Client: The target is GDP-mannose-dependent monoacylated alpha-(1-6)-phosphatidylinositol monomannoside mannosyltransferase, from Actinomycetes.

Target sequence: MSASRKTLVVTNDFPPRIGGIQSYLRDFIATQDPESIVVFASTQNAEEAHAYDKTLDYEVIRWPRSVMLPTPTTAHAMAEIIREREIDNVWFGAAAPLALMAGTAKQAGASKVIASTHGHEVGWSMLPGSRQSLRKIGTEVDVLTYISQYTLRRFKSAFGSHPTFEHLPSGVDVKRFTPATPEDKSATRKKLGFTDTTPVIACNSRLVPRKGQDSLIKAMPQVIAARPDAQLLIVGSGRYESTLRRLATDVSQNVKFLGRLEYQDMINTLAAADIFAMPARTRGGGLDVEGLGIVYLEAQACGVPVIAGTSGGAPETVTPATGLVVEGSDVDKLSELLIELLDDPIRRAAMGAAGRAHVEAEWSWEIMGERLTNILQSEPR

Starting minibinder: DIIDDLLDELDDLDDDDDDDDDGMSSETRKIFKVLQLMFHFMLRNGYSFSQVMKAIQEFENKVLP

Modelled complex:
């Protein structure tokens, strides 16, 4: 226990600020020995950061700026921490751009440097000058993590061949995302104004064009022709909401916009559905893609059959036994798949059970936490 | 100067995403887009990495509290 390697996490993205990378780091760090972790993070609000940091069982050192940049001043502060805390690993929470400080981390005494990629490095790989910055990161970082095979294919050549690439997607909280009991499912459906036999399709995501809520709404006329009482639940908020509501005008009795739900209410609503569908599509010439789609795994953990889009990493979240994949703008095919699943309760039950098993076996925080431990505790090359 | 021109160019880039499961806040995304553009334009115009890092330090001093 006391022989474990000590890691400095260097990040802009850390609570109490809300965001996907913040949650990724918070949740991964929670899987590790708190005595092996020190965090060096930016400060958006000093009072809120101080209050949050007091709740943690590991040390957080706050950089006084709201965004941490890879400057000589920041690198010097990081180097002092590495020496004073006798840090063995430096883990950059997002590779672009902070991992440009990797060389300084090694000079200060870190024997291994890790950097985590997400989706935004794809854009960095597409411009020649910023692509060169990724190459510089790749020459000095020992391990690069990636969230999907799709994102890896997009930026691997920019980083070069020096780093070891490790698959480190977010885990799923399988204790919270779990199949509803029949009683809880019935109670949730009653609150929503449904019966136990109402066909329910859910989509939980931000309301932005790439997520494909518009394709779902456009599919509803065909679905309603087959199942007049079918309901589409659109959970979330976003700039696309007014457009989606206009698209739903002619099917307004069968489409419910639920807004942002509290975390447990969101889980309850998801677990009460017959199908989860998010027909994500690629936009912006390849820049606007679904990096992975953790919501597909959350639905599977709840035992709910999934229809995923073809965009980016989304197909990687399902297997043939757990979900279906549709090109996100193919409304006719989406309608066909929705009707087929709604018409086949035995198939839905089998897909749901397979989905729960899939996530427990391959996507839990226990599994992903073990991957991170192996990355952080292995000897340098 | 180059920093002011980059800030003007950034305001024209796609930055309409709100905070979500993409991973970063709107403020951070904008600032990282500026850095991306600084690397792109400065390296293409013959500046060294050292000169880009110095420019990033000046940018930090000008626009971050």
């Amino acid at each position: 226990m006391s022989a474990s390697r000590k890691t400095l996490v260097v990040t802009n993205d850390f609570p109490p600020r809300i965001g996907g990378i913040q949650s990724y780091l918070r949740d991964f760090i929670a899987t590790q020995d708190p005595e092996s972790i020190v965090v060096f993070a930016s400060t958006q609000n000093a009072e809120e950061a101080h209050a949050y940091d007091k709740t943690l069982d590991y040390e957080v050192i706050r950089w006084p700026r709201s965004v941490m940049l890879p400057t000589p001043t920041t690198a010097h502060a990081m180097a002092e921490i590495i020496r004073e805390r006798e840090i063995d690993n430096v883990w950059f929470g997002a590779a672009a751009p902070l991992a440009l400080m990797a060389g300084t981390a090694k000079q200060a005494g870190a024997s291994k440097v890790i950097a985590s990629t997400h989706g935004h490095e794809v854009g960095w790989s597409m411009l020649p000058g910023s692509r060169q910055s990724l190459r510089k990161i790749g020459t000095e970082v020992d391990v690069l993590t990636y969230i999907s095979q799709y994102t890896l294919r997009r930026f691997k050549s920019a980083f070069g061949s020096h780093p070891t690439f490790e698959h480190l997607p977010s885990g799923v909280d399988v204790k919270r995302f779990t199949p509803a009991t029949p009683e809880d499912k019935s109670a949730t459906r009653k609150k929503l104004g449904f019966t136990d036999t109402t066909p329910v399709i859910a989509c939980n995501s931000r309301l932005v064009p790439r997520k494909g809520q518009d394709s779902l709404i456009k599919a509803m006329p065909q679905v309603i022709a087959a199942r007049p009482d079918a309901q589409l639940l659109i959970v979330g908020s976003g700039r696309y909401e007014s457009t989606l509501r206009r698209l739903a005008t002619d099917v307004s009795q069968n489409v419910k916009f639920l807004g942002r739900l509290e975390y447990q209410d969101m889980i309850n609503t998801l677990a009460a559905a017959d199908i989860f569908a998010m027909p994500a599509r690629t936009r912006g010439g390849g820049l606007d893609v679904e990096g992975l789609g953790i919501v597909y795994l959350e639905a599977q953990a709840c035992g709910v059959p999934v229809i995923a889009g073809t965009s980016g990493g989304a197909p990687e979240t399902v297997t043939p036994a757990t979900g279906l994949v549709v090109e996100g703008s193919d409304v006719d095919k989406l309608s066909e798949l929705l009707i087929e699943l709604l018409d086949d309760p035995i198939r839905r039950a089998a897909m749901g059970a397979a989905g729960r098993a899939h996530v427990e076996a391959e996507w839990s925080w226990e599994i992903m936490g073990e991957r991170l431990t192996n990355i952080l505790q292995s000897e340098p090359r | 100067d180059i920093i002011d021109d980059l800030l003007d160019e950034l305001d024209d880039l796609d930055d309409d995403d709100d905070d979500d499961d993409d991973g970063m806040s709107s403020e951070t995304r904008k600032i990282f887009k500026v850095l991306q553009l600084m690397f792109h334009f400065m390296l293409r115009n013959g500046y060294s990495f050292s000169q880009v890092m110095k420019a990033i330090q000046e940018f930090e001093n000008k626009v971050l509290p």

Consultant: All structures and outcomes here are computed predictions, not laboratory measurements.

Client: What happens with Asp22Leu, Glu27Lys, Phe49Tyr and Gln57Arg in the binder?

Consultant: Predicted affinity is lower. Positions 22 and 27 lose salt bridges to target Arg210 and Arg17, and position 57 loses hydrogen bonds to target Thr71 and Thr73. Tyr49 trades target Gln132 and Ser133 for Leu100. The lost polar pairings may matter, but no replacement is isolated.

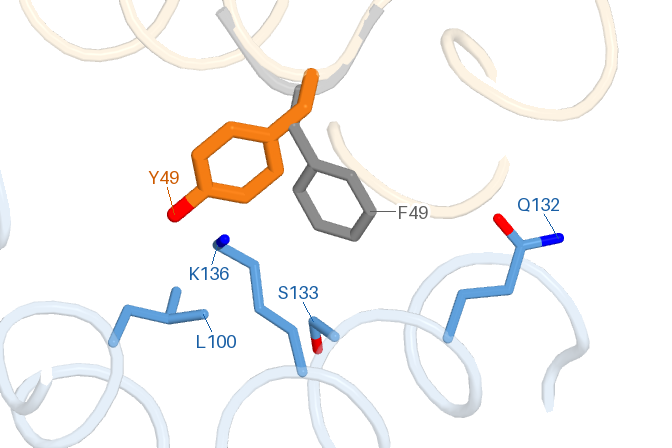
Phe49Tyr near target Leu100, Gln132, Ser133 and Lys136, with the old side chain gray, the new orange and target residues blue. The close-ups each come from a single predicted structure, whose polar contacts are dashed; only those that persist from model to model count as bonds in the text.

Client: And Asp18Ser?

Consultant: The prediction is essentially unchanged. This loop position gives up its salt bridge to target Arg239 and finds no lasting partner, so the bridge seems dispensable.

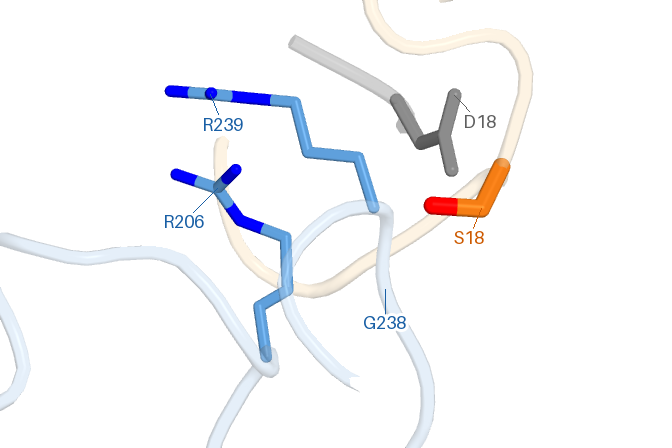
Asp18Ser with target Arg206, Gly238 and Arg239.

Client: What about Asp18Tyr?

Consultant: It comes out level in the prediction. The same bridge goes, as do binder Ser25 and Thr28's hydrogen bonds to target Arg17. Position 18 appears indifferent to size, and the starting design remains the parent.

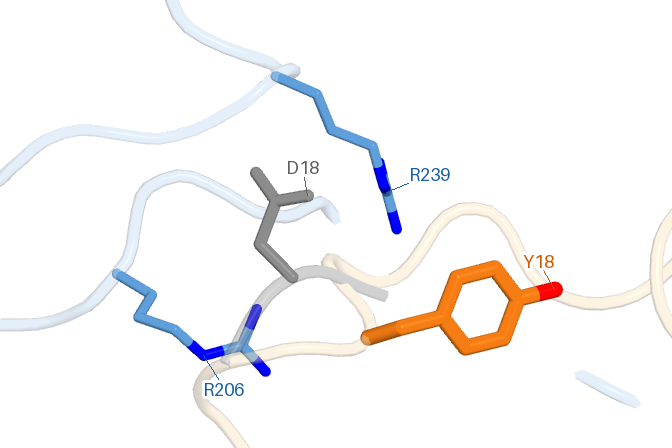
Asp18Tyr with target Arg206 and Arg239.

Client: How does Thr28Glu fare?

Consultant: The modelled interaction gets stronger. The contacts don't explain why: this second-helix position loses its hydrogen bond to target Arg17 and puts a negative charge near target Asp13. This variant becomes the parent.

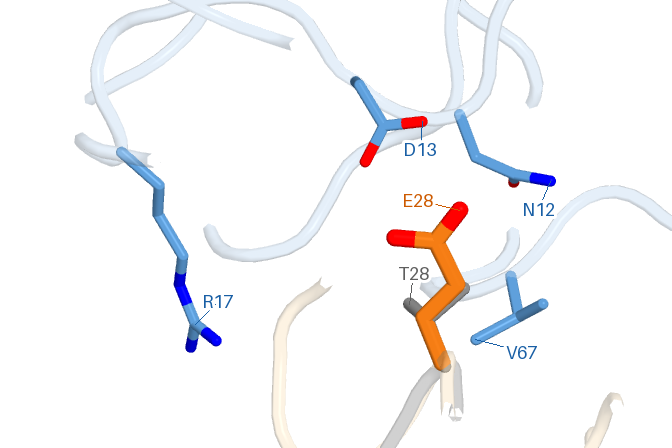
Thr28Glu with target Asn12, Asp13, Arg17 and Val67.

Client: What does Leu35Val do?

Consultant: It comes out ahead in the prediction and is carried forward. In the second helix, leucine touches target Leu69 and Pro97, while valine keeps only Leu69. The binder shifts, and its Glu28 now forms a salt bridge with target Arg17 and rests against Val67. The shorter side chain may allow a better seating.

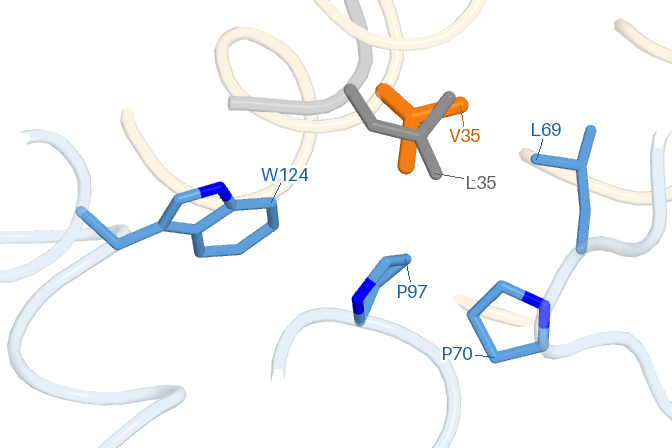
Leu35Val with target Leu69, Pro70, Pro97 and Trp124.

Client: Take Phe39Met, Arg44Lys, Lys54Asn and Glu60Arg together.

Consultant: Predicted affinity is much lower. Position 60, in the third helix, swaps a salt bridge with target Arg65 for a like-charge encounter. Met39 keeps target Leu100 and Trp124 but loses Pro70, while positions 44 and 54 remain peripheral. Repulsion is a plausible cause, though not separable from the other changes.

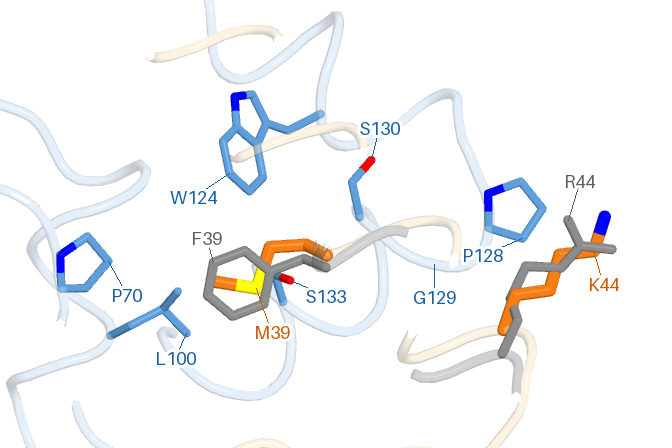
Phe39Met and Arg44Lys with target Pro70, Leu100, Trp124, Pro128, Gly129, Ser130 and Ser133.

Client: And Asp19Asn, Asp21Glu, Glu28Gln and Phe49Leu?

Consultant: That variant falls behind in the prediction. Glu21 preserves salt bridges to target Arg206 and Arg210, but the neutral amides at 19 and 28 lose theirs to Arg206 and Arg17. Leu49 reaches only target Lys136, where phenylalanine also covers Leu100, Gln132 and Ser133. Either the lost charges or the reduced coverage could be responsible.

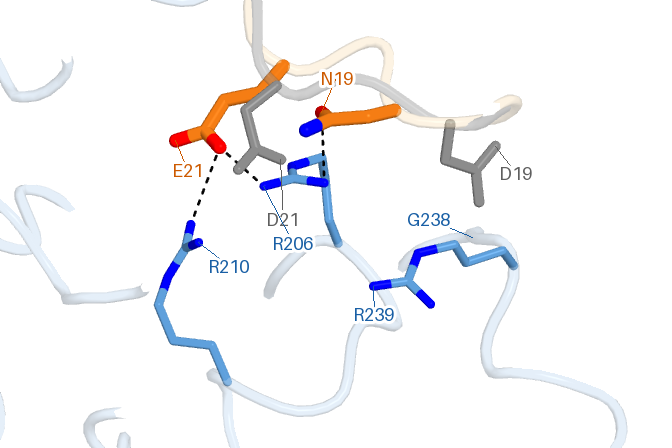
Asp21Glu and Asp19Asn with target Arg206, Arg210, Gly238 and Arg239.

Client: How about Asp22Phe, Glu28Arg, Gln36Asn and Gln57Leu?

Consultant: The modelled interaction gets weaker. Phe22 trades a backbone hydrogen bond to target Gln22 for contact with Ile21 and His118. Arg28 pairs with target Asp13 instead of Arg17, and Asn36 adds a hydrogen bond to target Ser130. Leu57 cannot hydrogen-bond to target Thr71 and Thr73 as glutamine does, which may outweigh the gains.

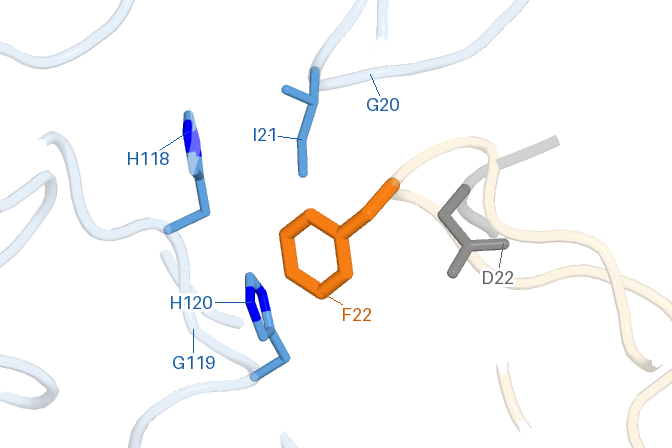
Asp22Phe with target Gly20, Ile21, His118, Gly119 and His120.

Client: What comes of Phe32Tyr, Arg44Tyr, Gln57Phe and Glu60Tyr?

Consultant: They land far behind in the prediction. The binder cannot be placed reliably, so its new contacts are unknown. In the parent, Phe32 sits against a mostly nonpolar target patch, while Gln57 and Glu60 have polar partners. The new rings might crowd these sites.

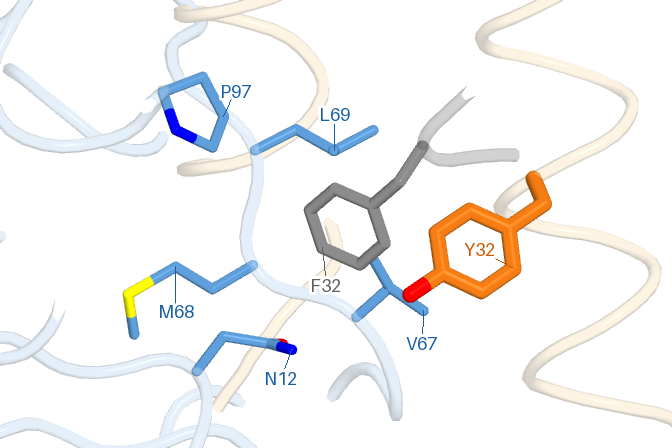
Phe32Tyr, overlaid on the parent's pose, with target Asn12, Val67, Met68, Leu69 and Pro97.

Client: And Glu60Ser alone?

Consultant: Predicted affinity holds about steady, and the parent stays. Serine replaces the salt bridge to target Arg65 with a hydrogen bond and gives up touching Leu69. A negative charge therefore seems optional here.

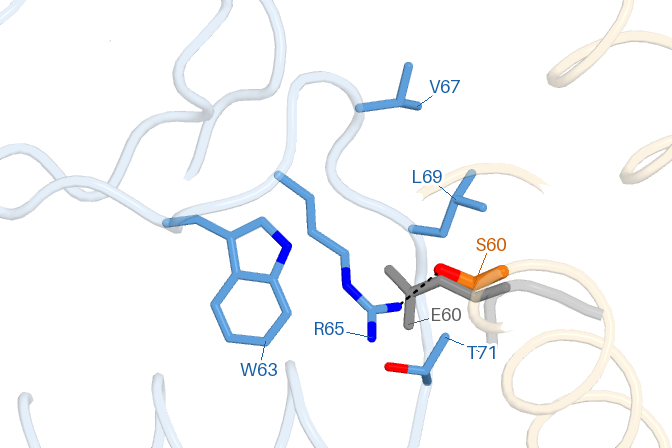
Glu60Ser with target Trp63, Arg65, Val67, Leu69 and Thr71.

Client: What does Phe49Asp do?

Consultant: The modelled interaction gets much weaker. This third-helix position gains a salt bridge to target Lys136 but abandons Leu100, Gln132 and Ser133. A small charged group apparently cannot substitute for a broad hydrophobic ring here.

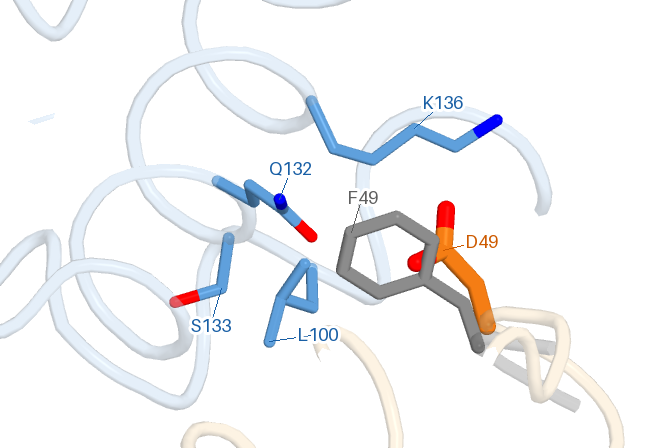
Phe49Asp with target Leu100, Gln132, Ser133 and Lys136.

Client: What about Asp14Val, Ser26Pro, Phe32Leu and Met53Phe?

Consultant: Predicted affinity is higher, making this the new parent. Phe53 lies against target Leu100 and Lys136, whereas methionine meets Pro70 and Thr71, and it takes over the Leu100 contact from binder Phe49. Leu32 retains only target Val67, and positions 14 and 26 have no lasting partner before or after. The added ring may suit that patch, but the credit belongs to the group.

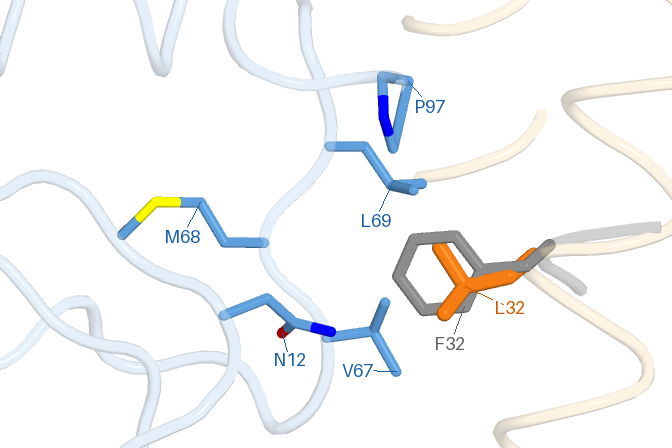
Phe32Leu with target Asn12, Val67, Met68, Leu69 and Pro97.

Client: And Asp17Thr, Leu32Ile, Arg44Glu and Phe59Pro?

Consultant: This variant trails by a wide margin in the prediction, with no trustworthy placement on the target. In the parent, Leu32 touches target Val67 and the other three contribute little or no contact. Proline may disrupt the third helix, since it cannot donate a backbone hydrogen bond, but that is an inference.

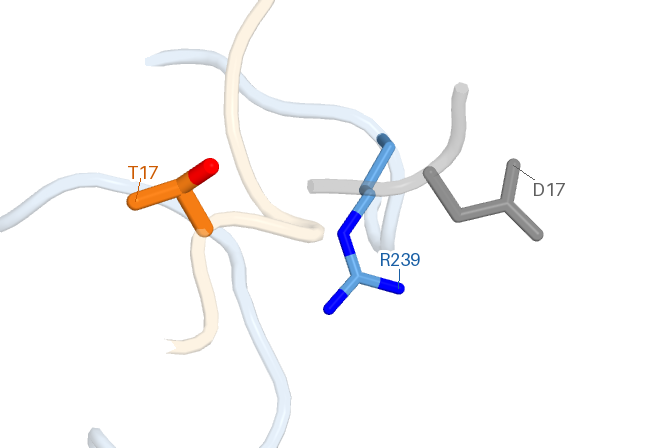
Asp17Thr, overlaid on the parent's pose, with target Arg239.

Client: How does Leu64Val fare?

Consultant: The modelled interaction is about as strong as before. Near the binder's end, valine keeps the contact with target Val67 and adds contact and a backbone hydrogen bond with Arg65. These bring no evident benefit, so the parent stays.

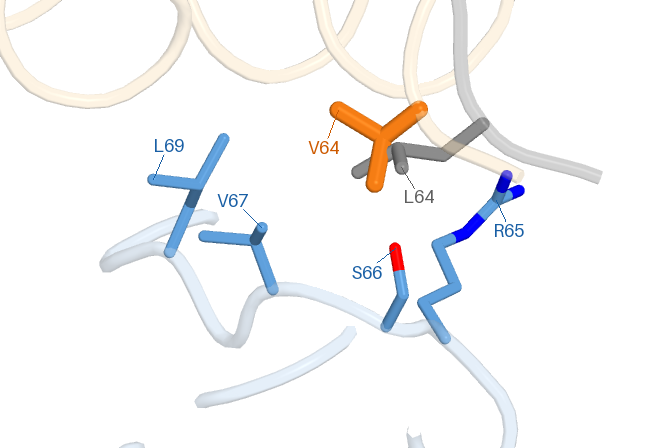
Leu64Val with target Arg65, Ser66, Val67 and Leu69.

Client: Which design is best overall?

Consultant: The one carrying Asp14Val, Ser26Pro, Thr28Glu, Phe32Leu, Leu35Val and Met53Phe. It is far ahead of the start in the prediction, with a confidently modelled interface.

Final sequence: DIIDDLLDELDDLVDDDDDDDDGMSPEERKILKVVQLMFHFMLRNGYSFSQVFKAIQEFENKVLP

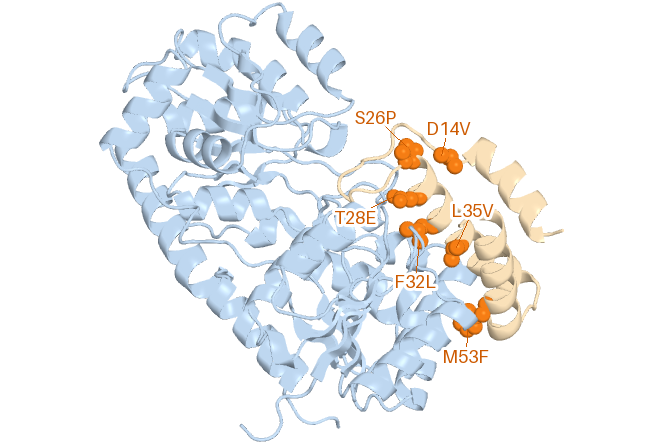
The final complex, with target pale blue, binder pale orange and side chains that differ from the start as orange spheres.

Client: So what does this target want from a binder?

Consultant: The predictions favor hydrophobic contact from the second and third helices. Binder Ile31, Leu32, Val35, Ile56 and Leu64 cover target Val67 and Leu69, with valine preferred over leucine at 35. Phenylalanines at 39, 49 and 53 cover target Leu100, Trp124, Gln132, Ser133 and Lys136, and the ring at 49 has the most direct support.

Around this core, the favored design pairs binder Glu28 with target Arg17, Asp19 and Asp21 with target Arg206, and Gln57 with target Thr71 and Thr73. Position 18 tolerates serine or tyrosine, 60 accepts serine, and 64 accepts valine.

The clearest thing to avoid is aspartate at 49. Arginine at 60, losing glutamine at 57 and proline at 59 are also suspect, though each appears only alongside other replacements.